# Side-chain replacements in a minibinder against 5-formyltetrahydrofolate cyclo-ligase

The starting design is an 87-residue minibinder, modelled with three helices and an acidic loop against 5-formyltetrahydrofolate cyclo-ligase from Schaalia hyovaginalis.

Target sequence: MNDEGKRRIRAVARARRRARLEQPPARPRPDDRASKKEEARGLLDAWLALIEHYGLSRPILPALFLPTASEPDIRLILDSGPCIVPALVAPSGAPLTHPDWTPLPSEGTPTASIPHSEESAPEGARRGPRSLPSRLLGAEALAKADIIAVPALSVDARGTRIGQGGGWYDRALLHARHSAPRVGVLFDEEFTSSPLPRMPHDQGVDAILTPSGYRILRPRD

Starting binder sequence: HRRPPPADSPPELARMARQYLARQFRRARGFDDDDDDDDDDDALELAAAYLSPENMEAIAETIRRQFGLRDAFRIDDDWRFVFIERQ

Backbone model:
């Protein structure tokens, strides 16, 4: 059954990601310790190259996501300009039951493109912007996105994606423009040449973004 | 001065509210219920990085109503319940 196969794949991927978080800093290889900052930079560089590959010119509106500690660190991409991200809660604090989006930065606060303010006054309260979303934009706001970053635990060569299992992006992507590229975001080892299980309503991706680069899975022409 | 100790709520109730909150944030990111291990801290760290103090106050009110808590409390940056007492 495809649900059982996907569940096993998620369990393996989550265990691998947990091991990445618990990895001791004592490893002598540079790719183990310096790689977290290099990975974040690599994701940004790959993202910019992918935008150029698709011929997207500024200004663009990407749909991104707020990464957890176990996910690829796309915060440099988040800081590179305005975007929309999944809304976490309503402004009242109430839970959301359907996909919804919120702008970053929130109204009136531009995304800081100057790291000097963080360098000149690094305090205990650092990490990401602390601002209220101005409002929920609705699920249909995704139709305005020019390119969509989609978190994934695994992606195969056909663009089949295994997500976190809640179906959020499968529901959200129904509102995406057909022409907007869907970019799976994952670690380098999570791409596979082996076919992944696919259900009829699963939403796939057109390309992947990893710390080492990007790969096109569906030709543009 | 040192911070006061964690909220006076029973430890079980505080744990349930924390788990509820983490579950809501994981669902907002598309996680399913099968991811039942220690990933709650990731969800709460995400929330702490991007929510304002006003948003945190609204969340505390929602949790109070959801769990029937009588005492006013807030959730601090370490995701601890702190009584809000007015003399």
């Amino acid at each position: 059954m495809n649900d059982e196969g996907k569940r096993r794949i998620r369990a393996v991927a989550r265990a691998r990601r947990r091991a990445r978080l618990e990895q001791p800093p004592a490893r002598p290889r540079p790719d183990d310790r310096a790689s977290k900052k290099e990975e974040a930079r690599g994701l940004l560089d790959a993202w910019l190259a992918l935008i150029e590959h698709y011929g997207l010119s500024r200004p663009i509106l990407p749909a991104l996501f707020l990464p957890t500690a176990s996910e690829p660190d796309i915060r440099l991409i988040l800081d590179s300009g305005p975007c929309i991200v999944p809304a976490l809660v309503a402004p009242s604090g109430a839970p959301l039951t359907h996909p919804d989006w919120t702008p970053l930065p929130s109204e009136g606060t531009p995304t800081a493109s100057i790291p000097h303010s963080e360098e000149s006054a690094p305090e205990g309260a650092r990490r990401g912007p602390r601002s209220l979303p101005s409002r929920l934009l609705g699920a249909e706001a995704l139709a305005k996105a020019d390119i969509i970053a989609v978190p994934a635990l695994s992606v195969d060569a056909r663009g089949t994606r295994i997500g976190q299992g809640g179906g959020w992006y499968d529901r959200a992507l129904l509102h995406a423009r057909h022409s907007a590229p869907r970019v799976g975001v994952l670690f380098d080892e999570e791409f596979t040449s082996s076919p992944l299980p696919r259900m009829p309503h699963d939403q796939g991706v057109d390309a992947i973004l990893t710390p080492s680069g990007y790969r096109i899975l569906r030709p543009r022409d | 001065h040192r911070r006061p100790p964690p909220a006076d709520s029973p430890p079980e109730l505080a744990r349930m509210a924390r788990q509820y909150l983490a579950r809501q944030f994981r669902r907002a990111r598309g996680f399913d219920d099968d991811d039942d291990d220690d990933d709650d801290d990731d969800a709460l760290e995400l929330a702490a990085a991007y929510l304002s103090p006003e948003n945190m106050e609204a969340i505390a009110e929602t949790i109070r109503r959801q769990f029937g808590l009588r005492d006013a409390f807030r959730i601090d940056d370490d995701w601890r319940f702190v009584f809000i007492e007015r003399q």

On the binder's first helix, Gln24, Phe25 and Ala28 rest on target Pro95, Val89 and Leu88, respectively, while Arg29 forms a salt bridge with target Glu71. In the following loop, binder Gly30 and Asp32 make backbone hydrogen bonds with target Gly166 and Gln164. The second helix covers target Leu66, Thr68 and Leu88, and the third lies beside target Pro91, Ser92 and Leu132.

All structures and binding effects described here are computed, not measured. Each round modifies the current lead, the best design up to that point, and is judged against it.

## Round 1: G30T/E54W

Binder Gly30 bonds to the backbone of target Gly166, while Glu54, on the third helix, grazes target Leu132. Replacing them with threonine and tryptophan is predicted to impair binding severely, and the starting design is kept. No reliable pose emerges. A branched side chain may disrupt the close backbone approach at position 30, although the tryptophan could also be responsible.

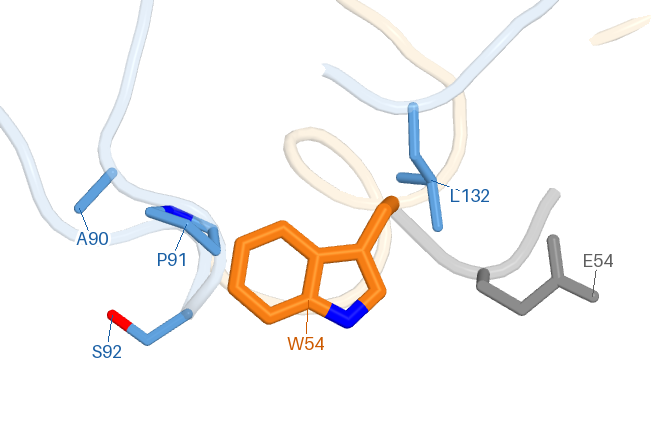
E54W near target Pro91, Ser92 and Leu132, with the old side chain in gray, the new one in orange and target residues in blue. The close-ups each come from a single predicted structure, whose polar contacts are dashed; the discussion ignores those that don't recur across predictions.

## Round 2: T62Y

Thr62, on the binder's third helix, donates a hydrogen bond to the backbone of target Ser92. Tyrosine here is expected to enhance affinity, and the variant becomes the current lead. The ring lies across target Gly93, Ala94 and Pro95, while binder Tyr20 and Leu46 gain contacts with target Pro95 and Pro67. Broader coverage of this loop plausibly outweighs the lost bond.

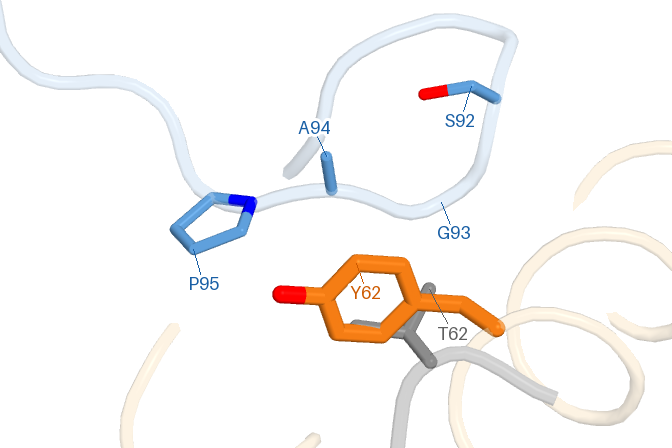
T62Y beside target Ser92, Gly93, Ala94 and Pro95.

## Round 3: D34A

Asp34 belongs to the binder's acidic loop and has no stable partner on the target. Its replacement with alanine leaves predicted binding essentially unchanged and is not adopted. Alanine finds no partner either, suggesting that this charge contributes little.

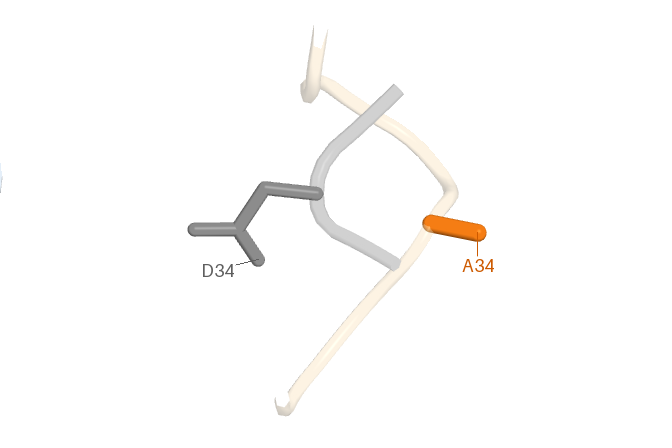
D34A, with no target residue near enough to show.

## Round 4: A47V/W79M

Binder Ala47, on the second helix, and Trp79, on the second strand, only brush target Leu88 and Arg130. With valine and methionine in their places, expected affinity is about the same, so the current lead stands. Neither new residue engages the target steadily, and binder Leu51 loses contact with target Leu88, apparently at little net cost.

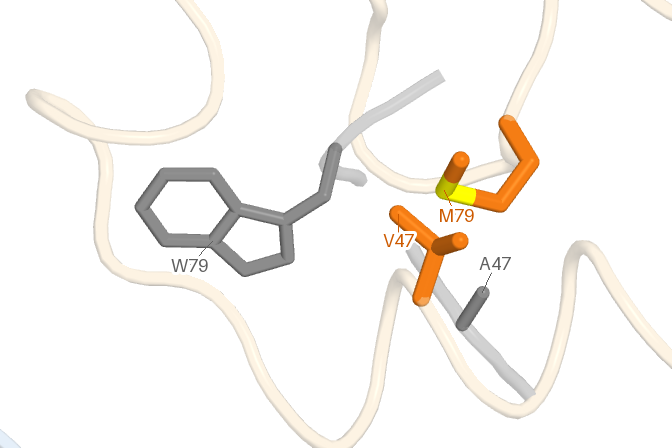
A47V/W79M, with no target residue within drawing distance.

## Round 5: Y20R/R29V

Both replacements fall on the binder's first helix. Tyr20 touches target Pro95 and bonds to the Gly93 backbone; binder Arg29 rests on target Phe65, bonds to the Leu66 backbone and pairs with Glu71. The variant is a far poorer predicted binder and is discarded. It cannot be placed with confidence. Valine has neither the reach nor the charge to reproduce the arginine's interactions, a likely cause, though Y20R may contribute.

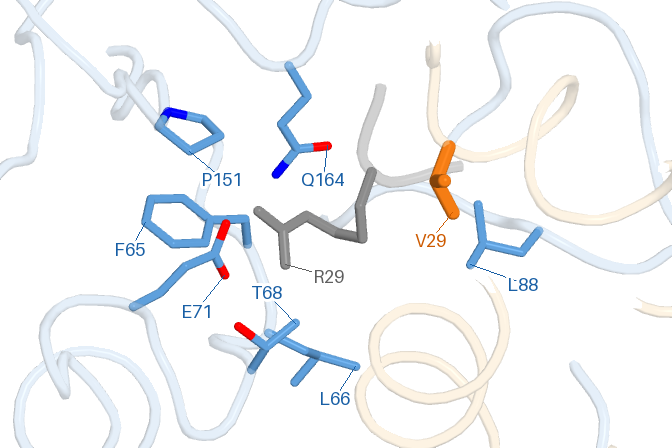
R29V among target Phe65, Leu66, Thr68 and Glu71.

## Round 6: D42E/N55Q

Each replacement lengthens a binder side chain by one methylene. In the current lead, Asp42 on the second helix touches target Ala69, and Asn55 on the third lies against target Ser134 and bonds to its backbone. Together they are predicted to improve binding, and both are carried forward.

Glu42 hydrogen-bonds to target Thr68 and Ser70, including the latter's backbone, and Gln55 meets target Val89. Binder Tyr20 loses its contacts with target Gly93 and Pro95, and binder Gln24 its contact with Val89. The longer carboxylate probably reaches the target's hydroxyl groups more easily, but the two replacements cannot be credited separately.

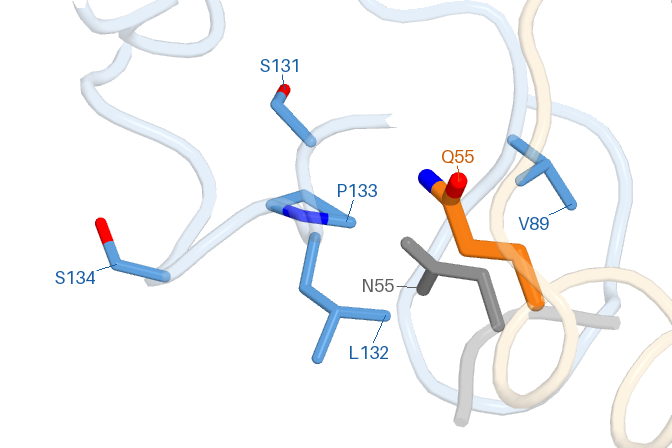
N55Q with target Val89, Leu132, Pro133 and Ser134.

## Round 7: A47D/S52W

Binder Ala47 now makes glancing contact with target Arg130, as does loop residue Ser52 with target Arg130 and Leu132. Introducing aspartate and tryptophan is expected to reduce affinity sharply, and neither is retained. The model finds no dependable arrangement, which such faint original contacts do not explain. Since position 47 earlier accepted valine, the new charge there or the bulk at position 52 may be at fault.

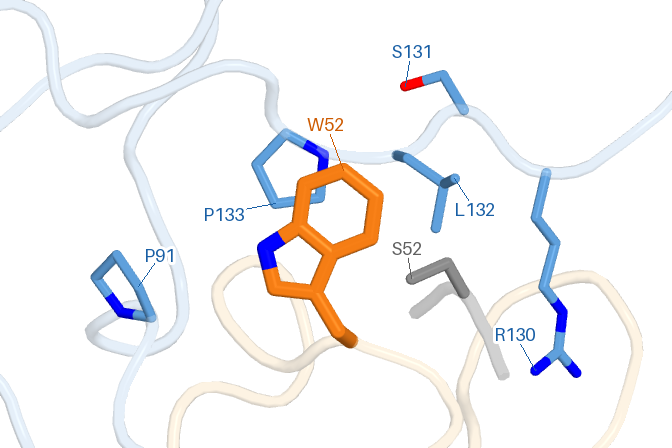
S52W near target Pro91, Arg130 and Leu132.

## Round 8: D35E

Asp35 in the binder's acidic loop initially paired with target Arg14 but has no lasting contact in the current lead. Glutamate makes no appreciable difference to predicted binding and is set aside. Despite its extra length, it too remains unengaged.

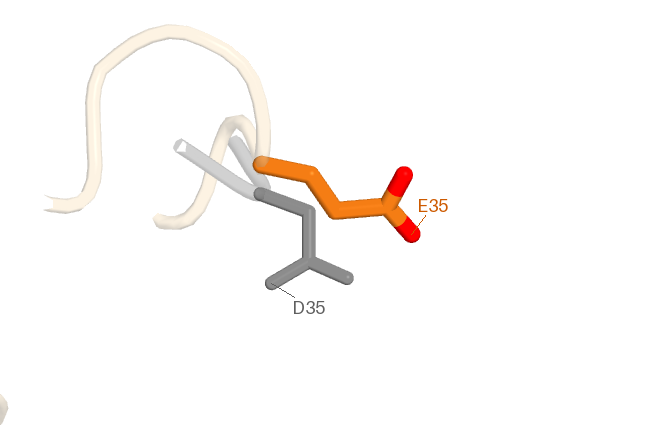
D35E, with no target residue close enough to appear.

## Round 9: A28P

Ala28 sits near the end of the binder's first helix, against target Leu88. Proline at this site gives a much poorer predicted binder, so alanine stays. No credible pose is obtained. Proline lacks an amide hydrogen and restricts the backbone, so it probably distorts the turn that presents binder Arg29 and Gly30.

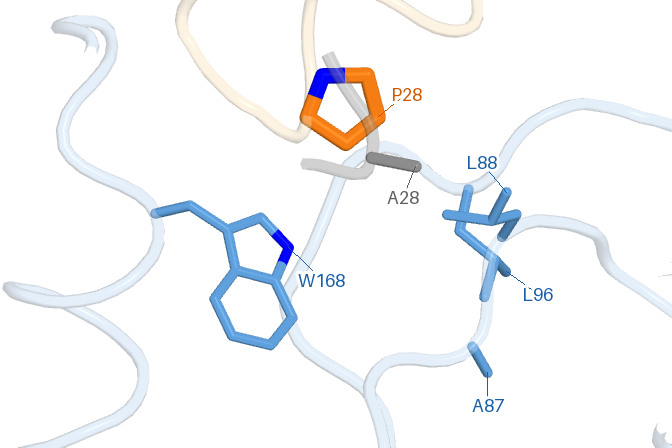
A28P beside target Ala87, Leu88, Leu96 and Trp168.

## Round 10: A43F

On the binder's second helix, Ala43 makes no consistent contact with the target. Phenylalanine is predicted to improve binding and joins the current lead. Its ring settles on target Thr68, which binder Leu46 ceases to touch, and binder Tyr50 gains contact with target Leu132. The larger side chain seems to cover a surface that alanine cannot reach.

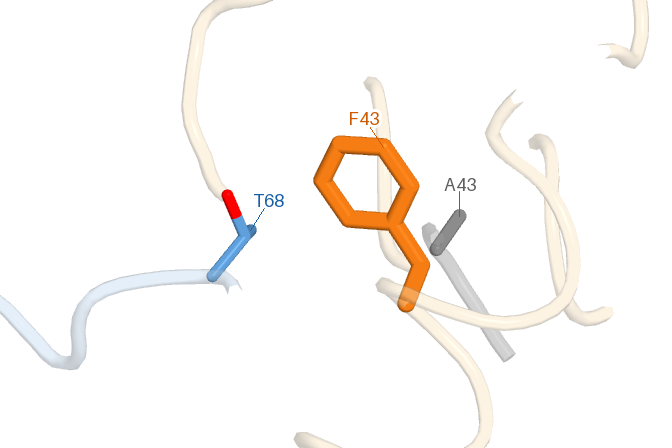
A43F next to target Thr68.

## Round 11: R27Y/F31L

Binder Arg27, on the first helix, skims target Trp168, and loop residue Phe31 lies on target Gln164. A large reduction in affinity is expected when they become tyrosine and leucine, and the pair is rejected.

Tyr27 contacts target Thr97 and Trp168 and bonds to the Thr97 backbone, while Leu31 still touches target Gln164. However, binder Asp32 loses both its salt bridge to target Arg14 and its backbone bond to Gln164, and binder Ile59 leaves target Gly93. The new contacts apparently fail to compensate for a loosened loop, which either replacement could cause.

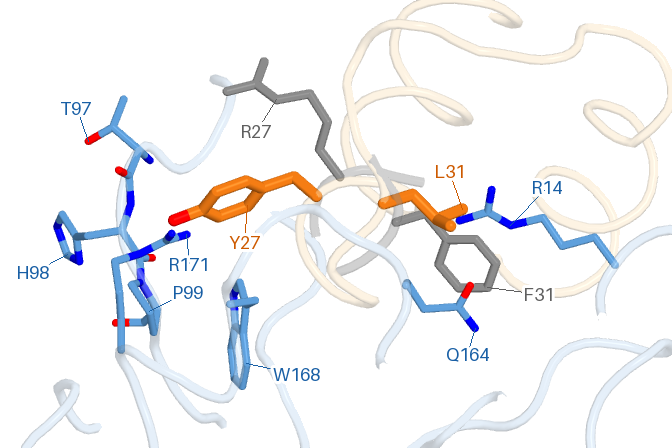
R27Y/F31L with target Arg14, Thr97, Gln164 and Trp168.

## Round 12: L46M/Y62E

Leu46 on the binder's second helix touches target Leu66, and Tyr62 on the third covers target Gly93, Ala94 and Pro95. The variant with methionine and glutamate is a better predicted binder and takes over as the current lead.

Met46 spans target Leu66, Thr68 and Leu88, while Glu62 keeps the Gly93 and Ala94 contacts. Binder Tyr50 and Gln55 gain target Leu104 and Leu132, and binder Arg65 bonds to the target's Ser92 backbone. Binder Glu42 and Ile59 give up packing against target Thr68 and Gly93. Flexible methionine may fit the largely nonpolar patch more fully, but whether glutamate helps or is merely tolerated remains unresolved.

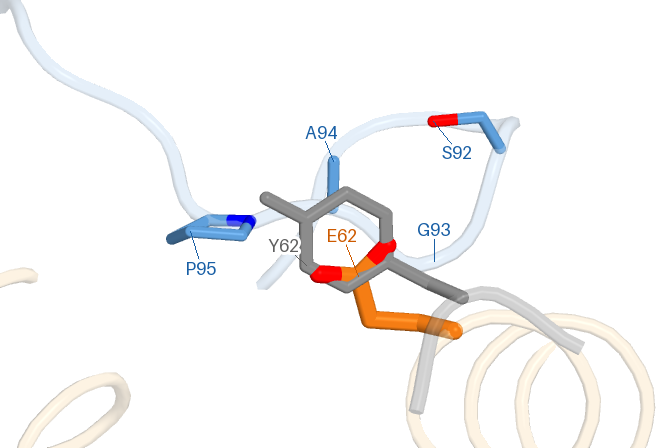
Y62E alongside target Ser92, Gly93, Ala94 and Pro95.

## Round 13: A49R

Ala49, on the binder's second helix, has no regular target partner. With arginine there, predicted affinity holds roughly level, and the current lead is unchanged. The new side chain reaches target Arg75, where repulsion between like charges may cancel the benefit of added contact.

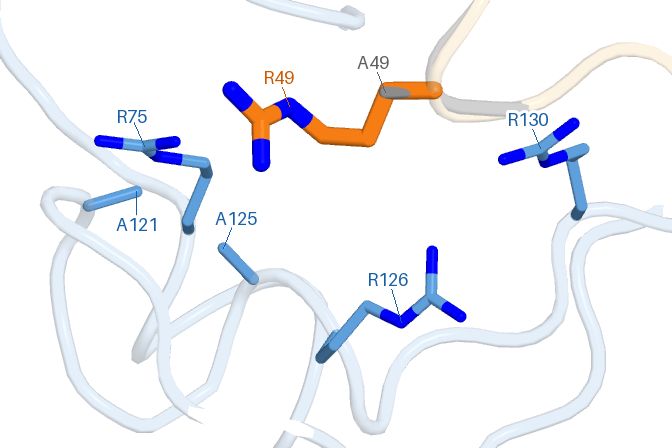
A49R near target Arg75, Arg126 and Arg130.

## Round 14: R74K

Arg74 lies on the binder's first strand, without sustained target contact. Exchanging it for lysine is predicted to be neutral for binding, and arginine is kept. Lysine preserves the charge and is equally unengaged, consistent with a position outside the interface.

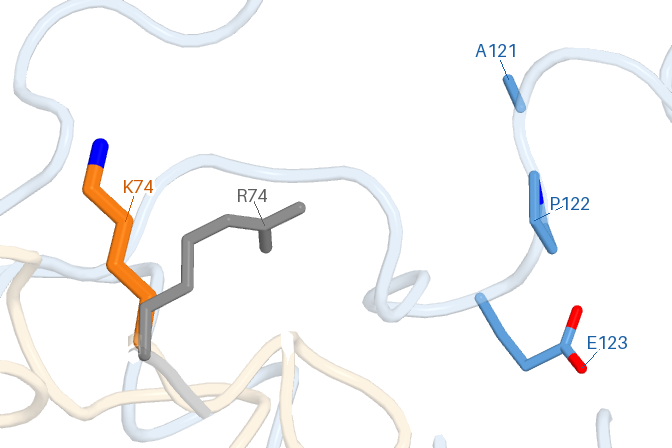
R74K with target Ala121, Pro122 and Glu123.

## Round 15: A28K/G30I

Lysine replaces binder Ala28, which rests on target Leu88, and isoleucine replaces binder Gly30, the backbone partner of target Gly166. The combination is predicted to impair binding greatly and is dropped. It yields no trustworthy pose. As with proline at 28 and threonine at 30, the result suggests a tight turn that needs small residues, although neither replacement is isolated here.

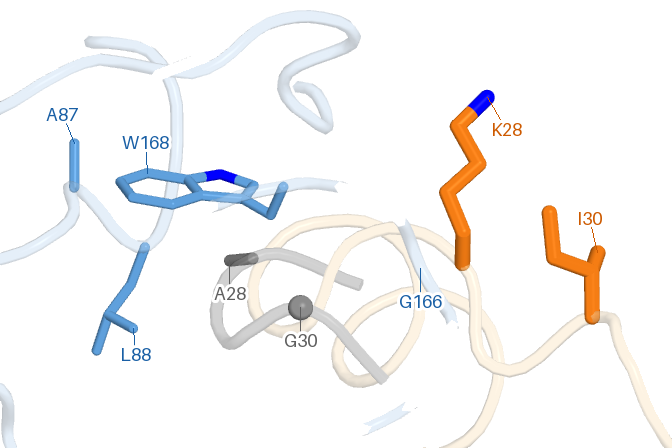
A28K/G30I among target Ala87, Leu88, Gly166 and Trp168.

## Round 16: P6A

Pro6 lies in the binder's N-terminal loop and has no persistent target contact. The alanine variant is a comparable predicted binder and is not taken forward. It adds no contact, so this position probably has little role in recognition.

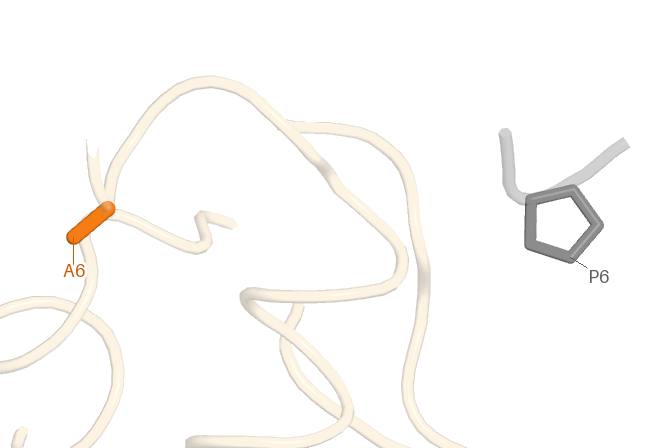
P6A, with no target residue in drawing range.

## Round 17: D35E/A49R

Two earlier replacements are combined, at binder Asp35, now in marginal contact with target Arg14, and binder Ala49, which has no steady partner. Expected affinity scarcely moves, and the current lead remains. Glu35 makes no stable contact, and Arg49 again meets the like-charged target Arg75. Neither appears to benefit from the other.

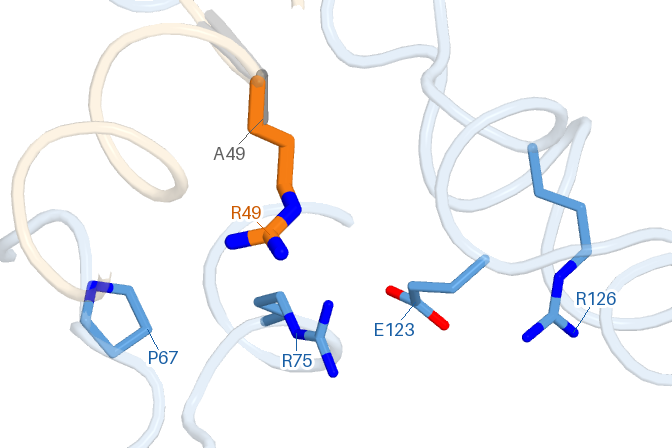
A49R beside target Pro67, Arg75, Glu123 and Arg126.

## Round 18: D35E

Binder Asp35, lightly touching target Arg14, is replaced by glutamate alone. Binding is predicted to stay much as it is, and aspartate is retained. Glutamate again forms no lasting interaction, suggesting that extra reach offers nothing here.

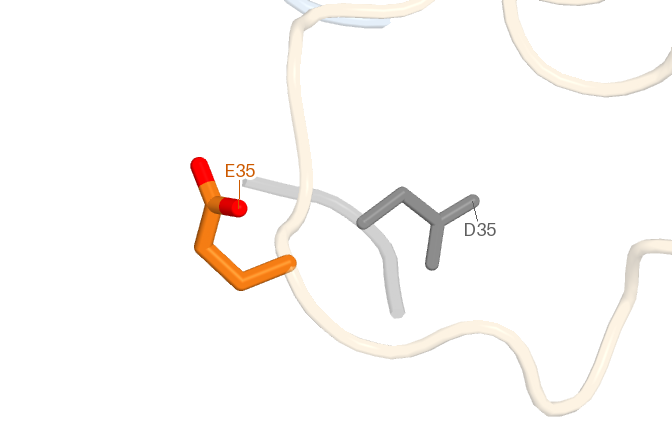
D35E, without any target residue near enough to draw.

## The resulting design

The best design overall comes from round 12. It carries D42E/A43F/L46M/N55Q/T62E and is a far better predicted binder than the starting design, with a confidently modelled interface.

Final binder sequence: HRRPPPADSPPELARMARQYLARQFRRARGFDDDDDDDDDDEFLEMAAAYLSPEQMEAIAEEIRRQFGLRDAFRIDDDWRFVFIERQ

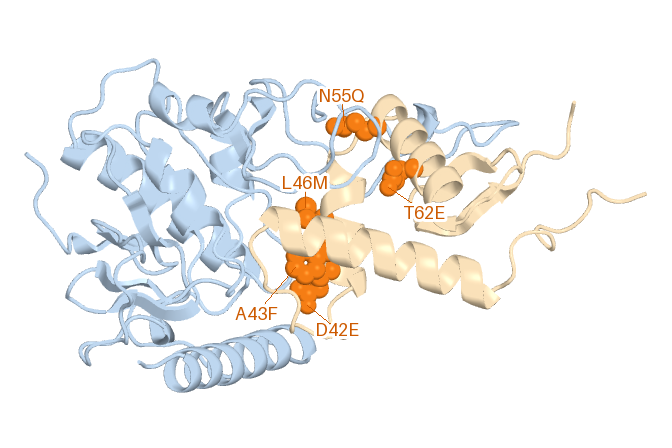
The whole final complex, with the target in pale blue, the binder in pale orange and side chains that differ from the start as orange spheres.

## What the target wants from a binder

The predictions favor preserving binder positions 28 to 32: a small alanine against target Leu88, an arginine reaching target Glu71 and the Leu66 backbone, a glycine against target Gly166, a phenylalanine on target Gln164, and an aspartate linking target Arg14 and the Gln164 backbone. Every variant altering this segment is a much poorer predicted binder, although only A28P is tested alone, and the role of Asp32 is inferred from its contacts.

Predicted gains come from the second and third helices. The favored combination places a long carboxylate at binder position 42 for target Thr68 and Ser70, an aromatic ring at 43 over Thr68, and a flexible hydrophobic chain at 46 across Leu66, Thr68 and Leu88. Binder Tyr50 and Gln55 meet target Leu132. At binder position 62, tyrosine and glutamate both reach target Gly93 and Ala94, so a ring does not appear essential. Of these gains, only A43F and T62Y are isolated.

The predictions argue against proline at binder position 28 and, with the uncertainty of paired replacements, against branched residues at 30, a short nonpolar residue at 29, and aspartate at 47 combined with tryptophan at 52. Arginine at 49, facing target Arg75, brings no expected benefit, nor do the replacements tried at the peripheral binder positions 6, 34, 35, 74 and 79.